Scientist: The target is a TPM domain-containing protein from Bacteroidota, with this sequence: MAYNPFARRKEFFSRDEQERIINAIRVAEQQTSGEIRVYTESRCRFVDPLDRAAEVFWGLKMDMTKDRNGVLVYIAMKDRQFAILADQGIHEKVGQAFWNEEVSVMKKHFINALPADAIEAVITDVGQALRMHFPYDRATDKNELPDDLVFGK

The starting minibinder is: MNLNPDRRLSEALKALLNIMLYLPPDHRAYAREQVERIDAIEDERERNRRFRELLRQVLEEHPDRFDYELPDDDGDGPVKVTLKPPEQ

Colleague: All structures and outcomes here come from comparing computed models of the complex, not from measurements.

Scientist: The first trial is P25→N in the binder's helix 2, where the proline makes no steady target contact. What happens?

Colleague: Predicted affinity rises sharply, and this becomes the baseline. N25 has no lasting contact either, so the contacts don't explain the gain.

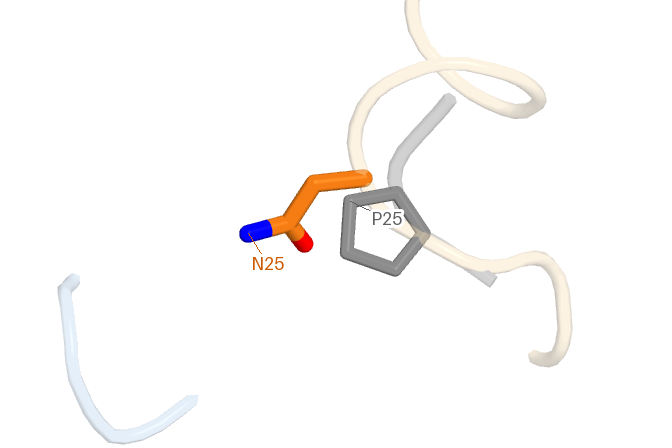
P25→N, with the old side chain gray and the new one orange; target residues, blue in close-ups, are too distant to appear here. The close-ups each come from a single predicted structure, whose polar contacts are dashed; the discussion ignores those that don't recur across predictions.

Scientist: What about N4→G? This loop asparagine just grazes target R52.

Colleague: Predicted affinity decreases, so the baseline stays. G4 brushes target R52 and E55, and binder D6 loses its salt bridge to target R45. Glycine may loosen the loop.

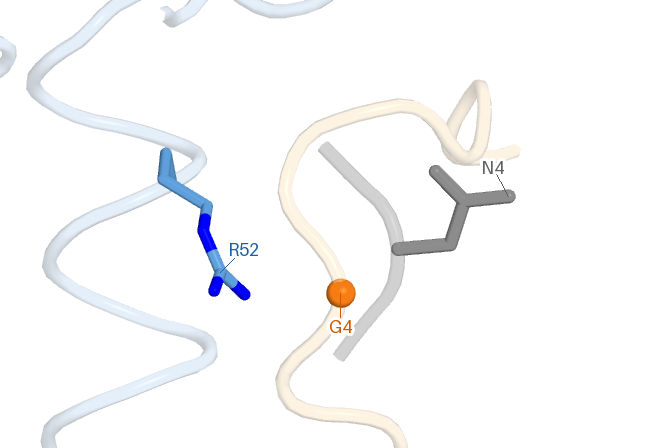
N4→G beside target R52.

Scientist: Next come L9→P and R32→K together. Loop residue L9 lies against target V47, D51 and E55, while R32, in helix 2, rests on target W58 and pairs with D63.

Colleague: The pair is predicted to be damaging and is dropped. K32 keeps arginine's contacts, but the binder shifts and P9 meets target F46 instead. Hydrogen bonds rearrange, binder D6 loses its salt bridge, and binder L17 leaves target A54. Proline may distort the loop, though neither swap is tested alone.

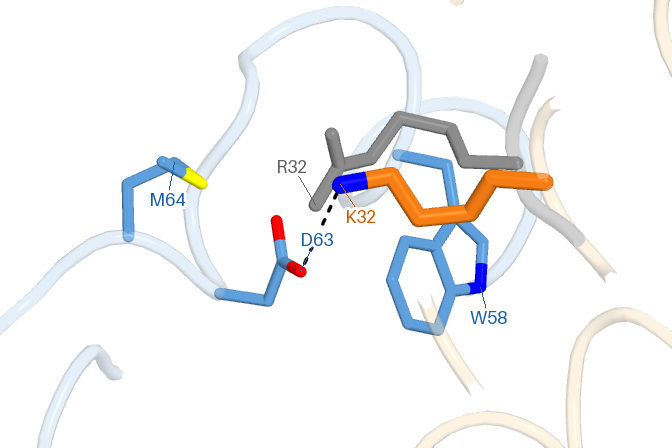
R32→K with target W58, D63 and M64.

Scientist: And L23→E with R28→Y? L23, in a loop, skims target R68. R28, in helix 2, bridges to target D63 and leans on W58 and the like-charged R68.

Colleague: That design is far less likely to bind, by the model, and is set aside. It has no reliable placement on the target. Losing the salt bridge while adding a negative charge could be responsible, but the effects can't be separated.

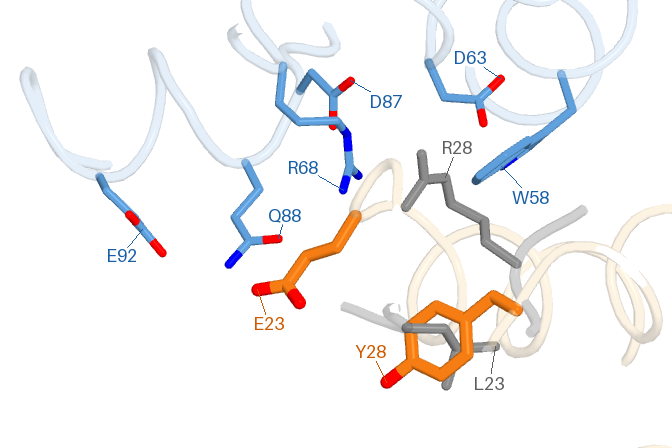
R28→Y and L23→E laid onto the earlier pose, with target W58, D63, R68, D87, Q88 and E92.

Scientist: What does L21→E do? This helix 1 leucine nestles against target F57 and W58, and its backbone hydrogen-bonds to target R68.

Colleague: Predicted affinity falls steeply, so leucine stays. The model cannot settle on a bound arrangement, probably because burying a carboxylate against aromatic rings strips away its water with little in return.

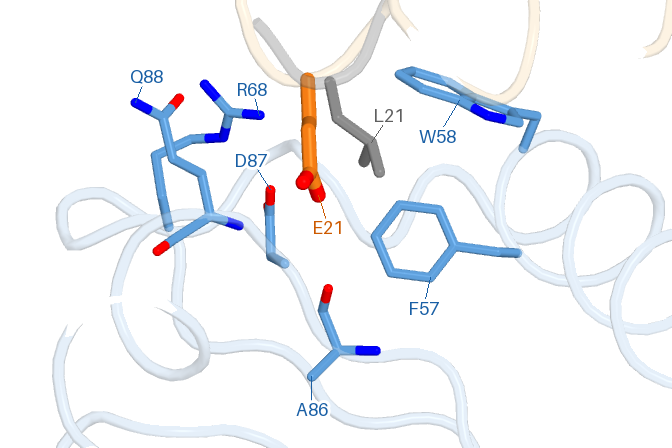
L21→E laid onto the earlier pose, among target F57, W58, R68, A86, D87 and Q88.

Scientist: How about R32→H, replacing the arginine that touches target W58 and D63?

Colleague: It is predicted to be tolerated, with about the same result, and the baseline is unchanged. H32 still lies against target W58 and hydrogen-bonds to its backbone, which may offset the lost bridge to D63. The bridge from binder D6 to target R45 also goes, suggesting it is dispensable.

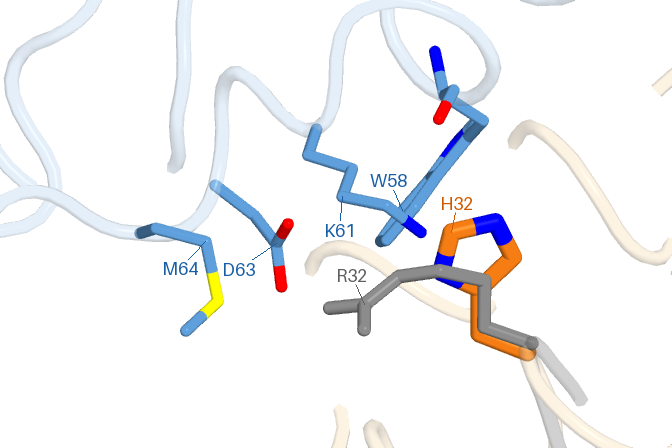
R32→H with target W58, K61, D63 and M64.

Scientist: Then N2→Y with D6→Y, in the opening loop? N2 lightly touches target R52 and E55, while D6 pairs with target R45 and sits against F46.

Colleague: Predicted affinity decreases greatly, and neither is kept. Y2 only grazes target G59, and Y6 target F46. Binder M1 gains a backbone hydrogen bond with target G59, while binder L3 loses its bond to target R52. The bulky rings may displace the loop, though either swap could be responsible.

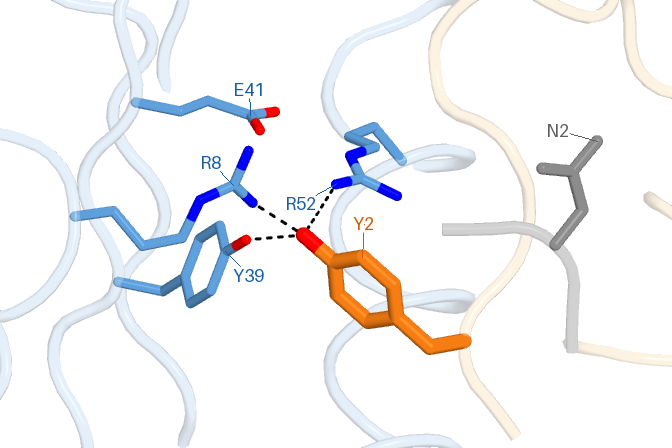
N2→Y, with the old binder laid onto the new pose, near target R8, Y39, E41 and R52.

Scientist: What of L17→Y in helix 1? The leucine contacts target A54, E55 and W58, with a hydrogen bond from its backbone to W58.

Colleague: Predicted affinity holds about level, and the baseline keeps leucine. Y17 makes the same contacts, so the site seems to accept a larger side chain without rewarding it.

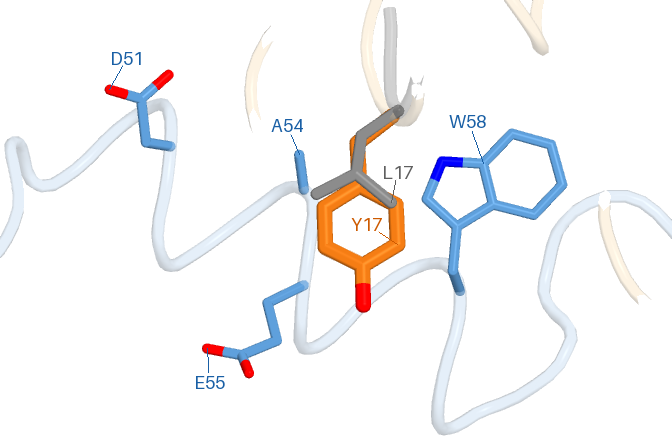
L17→Y with target D51, A54, E55 and W58.

Scientist: And M20→W with R32→K? Both M20, in helix 1, and R32 press against target W58, and R32 also pairs with target D63.

Colleague: Together they are predicted to be severely damaging, and are discarded. No dependable complex emerges. Since lysine preserves the contacts at 32 in the earlier trial, crowding by the new tryptophan is plausible, though unproven.

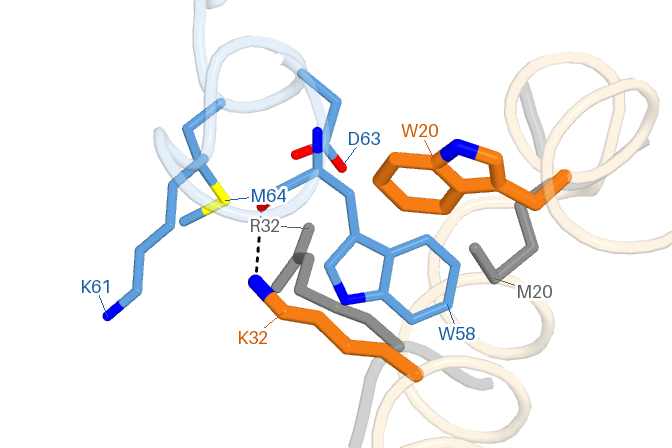
R32→K and M20→W with target W58, K61, D63 and M64.

Scientist: What happens with N4→Y, at the loop position that brushes target R52?

Colleague: The design is less likely to bind, by the model, so N4 remains. Y4 makes glancing contact with target K153, and binder D6 loses its salt bridge. With both glycine and tyrosine unfavorable, asparagine may help shape this loop.

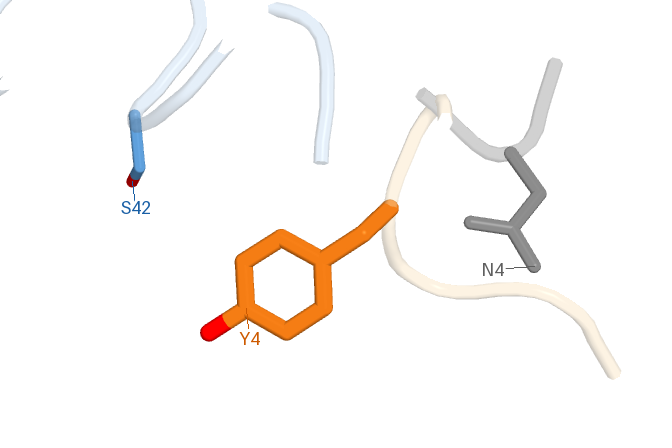
N4→Y beside target S42.

Scientist: And R32→F, again in place of the arginine that meets target W58 and D63?

Colleague: Predicted affinity falls a long way, and the baseline stands. F32 still touches target W58, but offers neither arginine's salt bridge nor histidine's hydrogen bond. This position appears to need a polar interaction as well as packing.

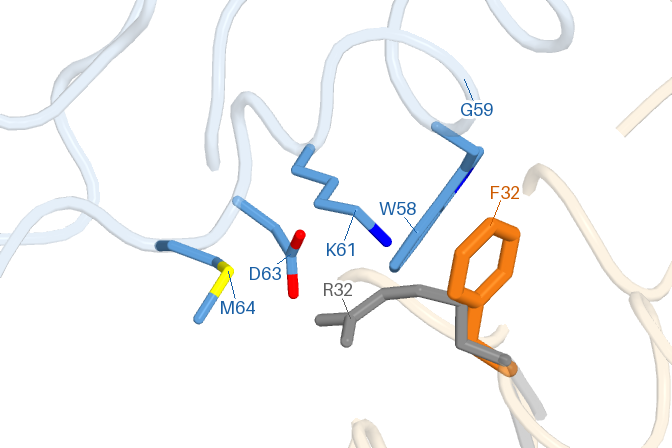
R32→F with target W58, G59, K61, D63 and M64.

Scientist: How does L17→A fare, given that the leucine covers target A54, E55 and W58?

Colleague: It is predicted to be highly damaging and is not kept. The binder's position becomes uncertain. Leucine and tyrosine both span this stretch of target helix, whereas alanine is probably too short.

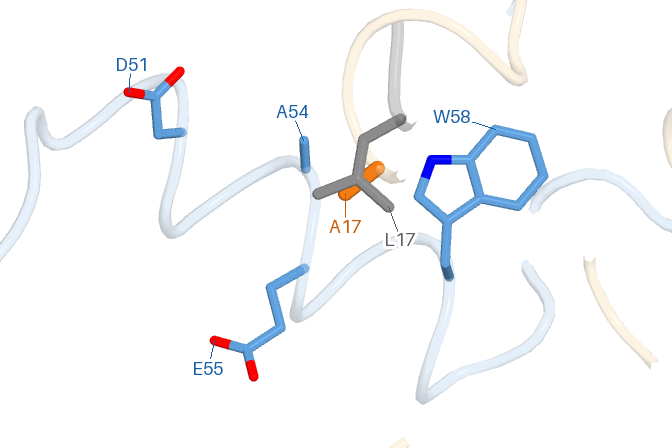
L17→A with target D51, A54, E55 and W58.

Scientist: What about N18→Q with R32→K? N18, in helix 1, has no consistent target contact, and R32 has its usual partners, target W58 and D63.

Colleague: Predicted affinity increases, and both swaps enter the baseline. Q18 hydrogen-bonds to the backbone of target L50, and K32 retains arginine's contacts. The binder shifts, so its L21 also reaches target L85 and D87, and its M1 bonds backbone to backbone with target W58. Binder L3, D6 and L9 lose their links to target R52, R45 and V47, respectively. Glutamine's extra reach may help, but neither swap can be credited alone.

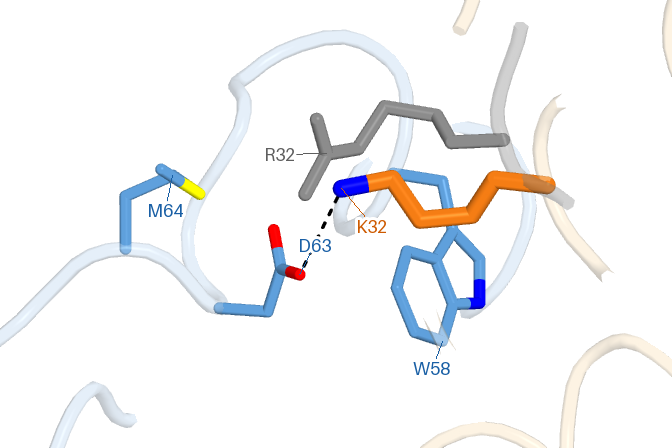
R32→K alongside target W58, D63 and M64.

Scientist: Next is K14→Y, where the helix 1 lysine lies against target D51. What follows?

Colleague: Predicted affinity decreases sharply, so lysine stays. Y14 touches target V47 as well as D51, but binder Q18 moves its hydrogen bond from target L50 to D51. Binder L17 loses target A54, and binder L21 loses target D87. The ring may unseat the helix, and removing a positive charge near an aspartate could add to the cost.

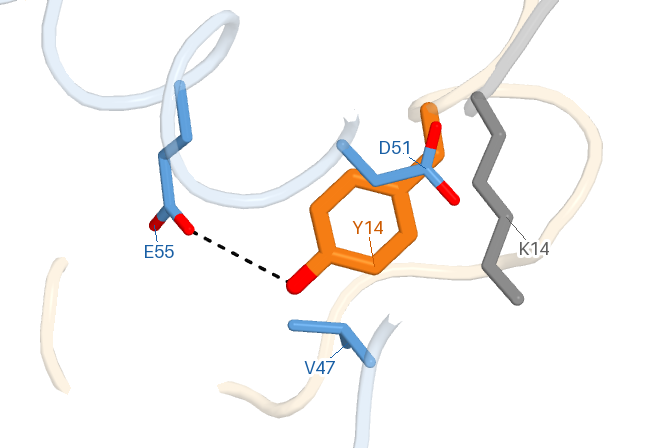
K14→Y with target V47, D51 and E55.

Scientist: And K14→Y with L21→G? K14 meets target D51, while L21 now contacts target F57, W58, L85 and D87 and bonds through its backbone to R68.

Colleague: This design is much less likely to bind, by the model, and the baseline holds. No convincing docked structure appears. Glycine removes the leucine's packing and may weaken the helix, but K14→Y is already very costly alone, so glycine's share is unclear.

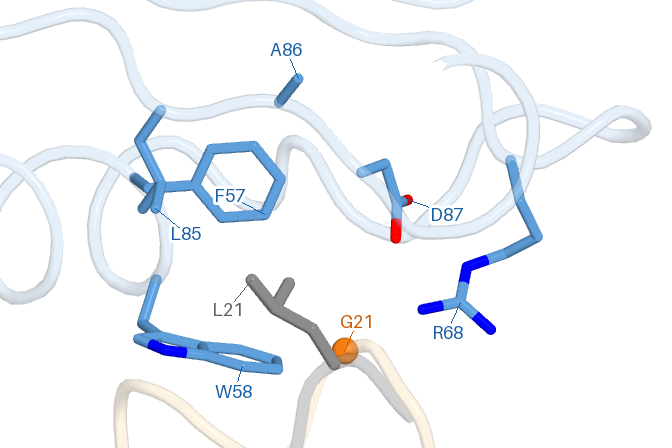
L21→G laid onto the earlier pose, with target F57, W58, R68, L85, A86 and D87.

Scientist: Which design is best overall?

Colleague: The one carrying N18→Q, P25→N and R32→K, with a confidently modelled interface and predicted affinity far above the start: MNLNPDRRLSEALKALLQIMLYLPNDHRAYAKEQVERIDAIEDERERNRRFRELLRQVLEEHPDRFDYELPDDDGDGPVKVTLKPPEQ

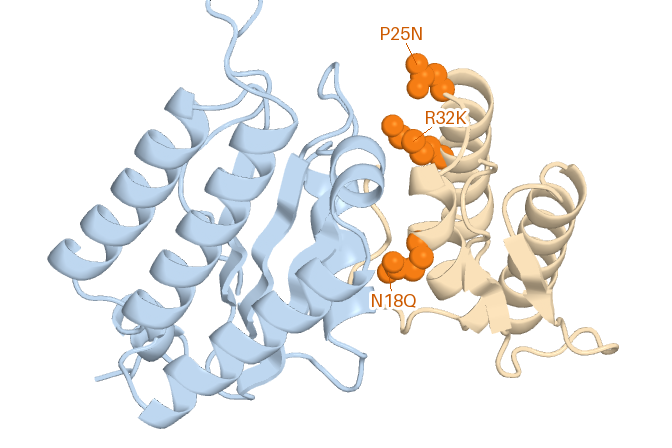
The final complex, target pale blue and binder pale orange, with side chains that differ from the start as orange spheres.

Scientist: So what does this target want from a binder?

Colleague: The predictions favor surrounding target W58 with hydrophobic side chains from binder helix 1: leucine or tyrosine at 17, methionine at 20 and leucine at 21. From helix 2, they favor R28 and arginine or lysine at 32, touching that tryptophan while pairing with target D63, though a hydrogen-bonding histidine also serves at 32. They also favor binder K14 beside target D51, binder Q18 in combination with K32, and asparagine over proline at 25, away from the interface.

They disfavor a small residue at binder position 17, an acid at 21, tyrosine at 14, phenylalanine at 32, and glycine or tyrosine at 4. Proline at 9, tryptophan at 20, glutamate at 23 and tyrosine at 2, 6 or 28 also look risky, though that evidence comes only from paired swaps.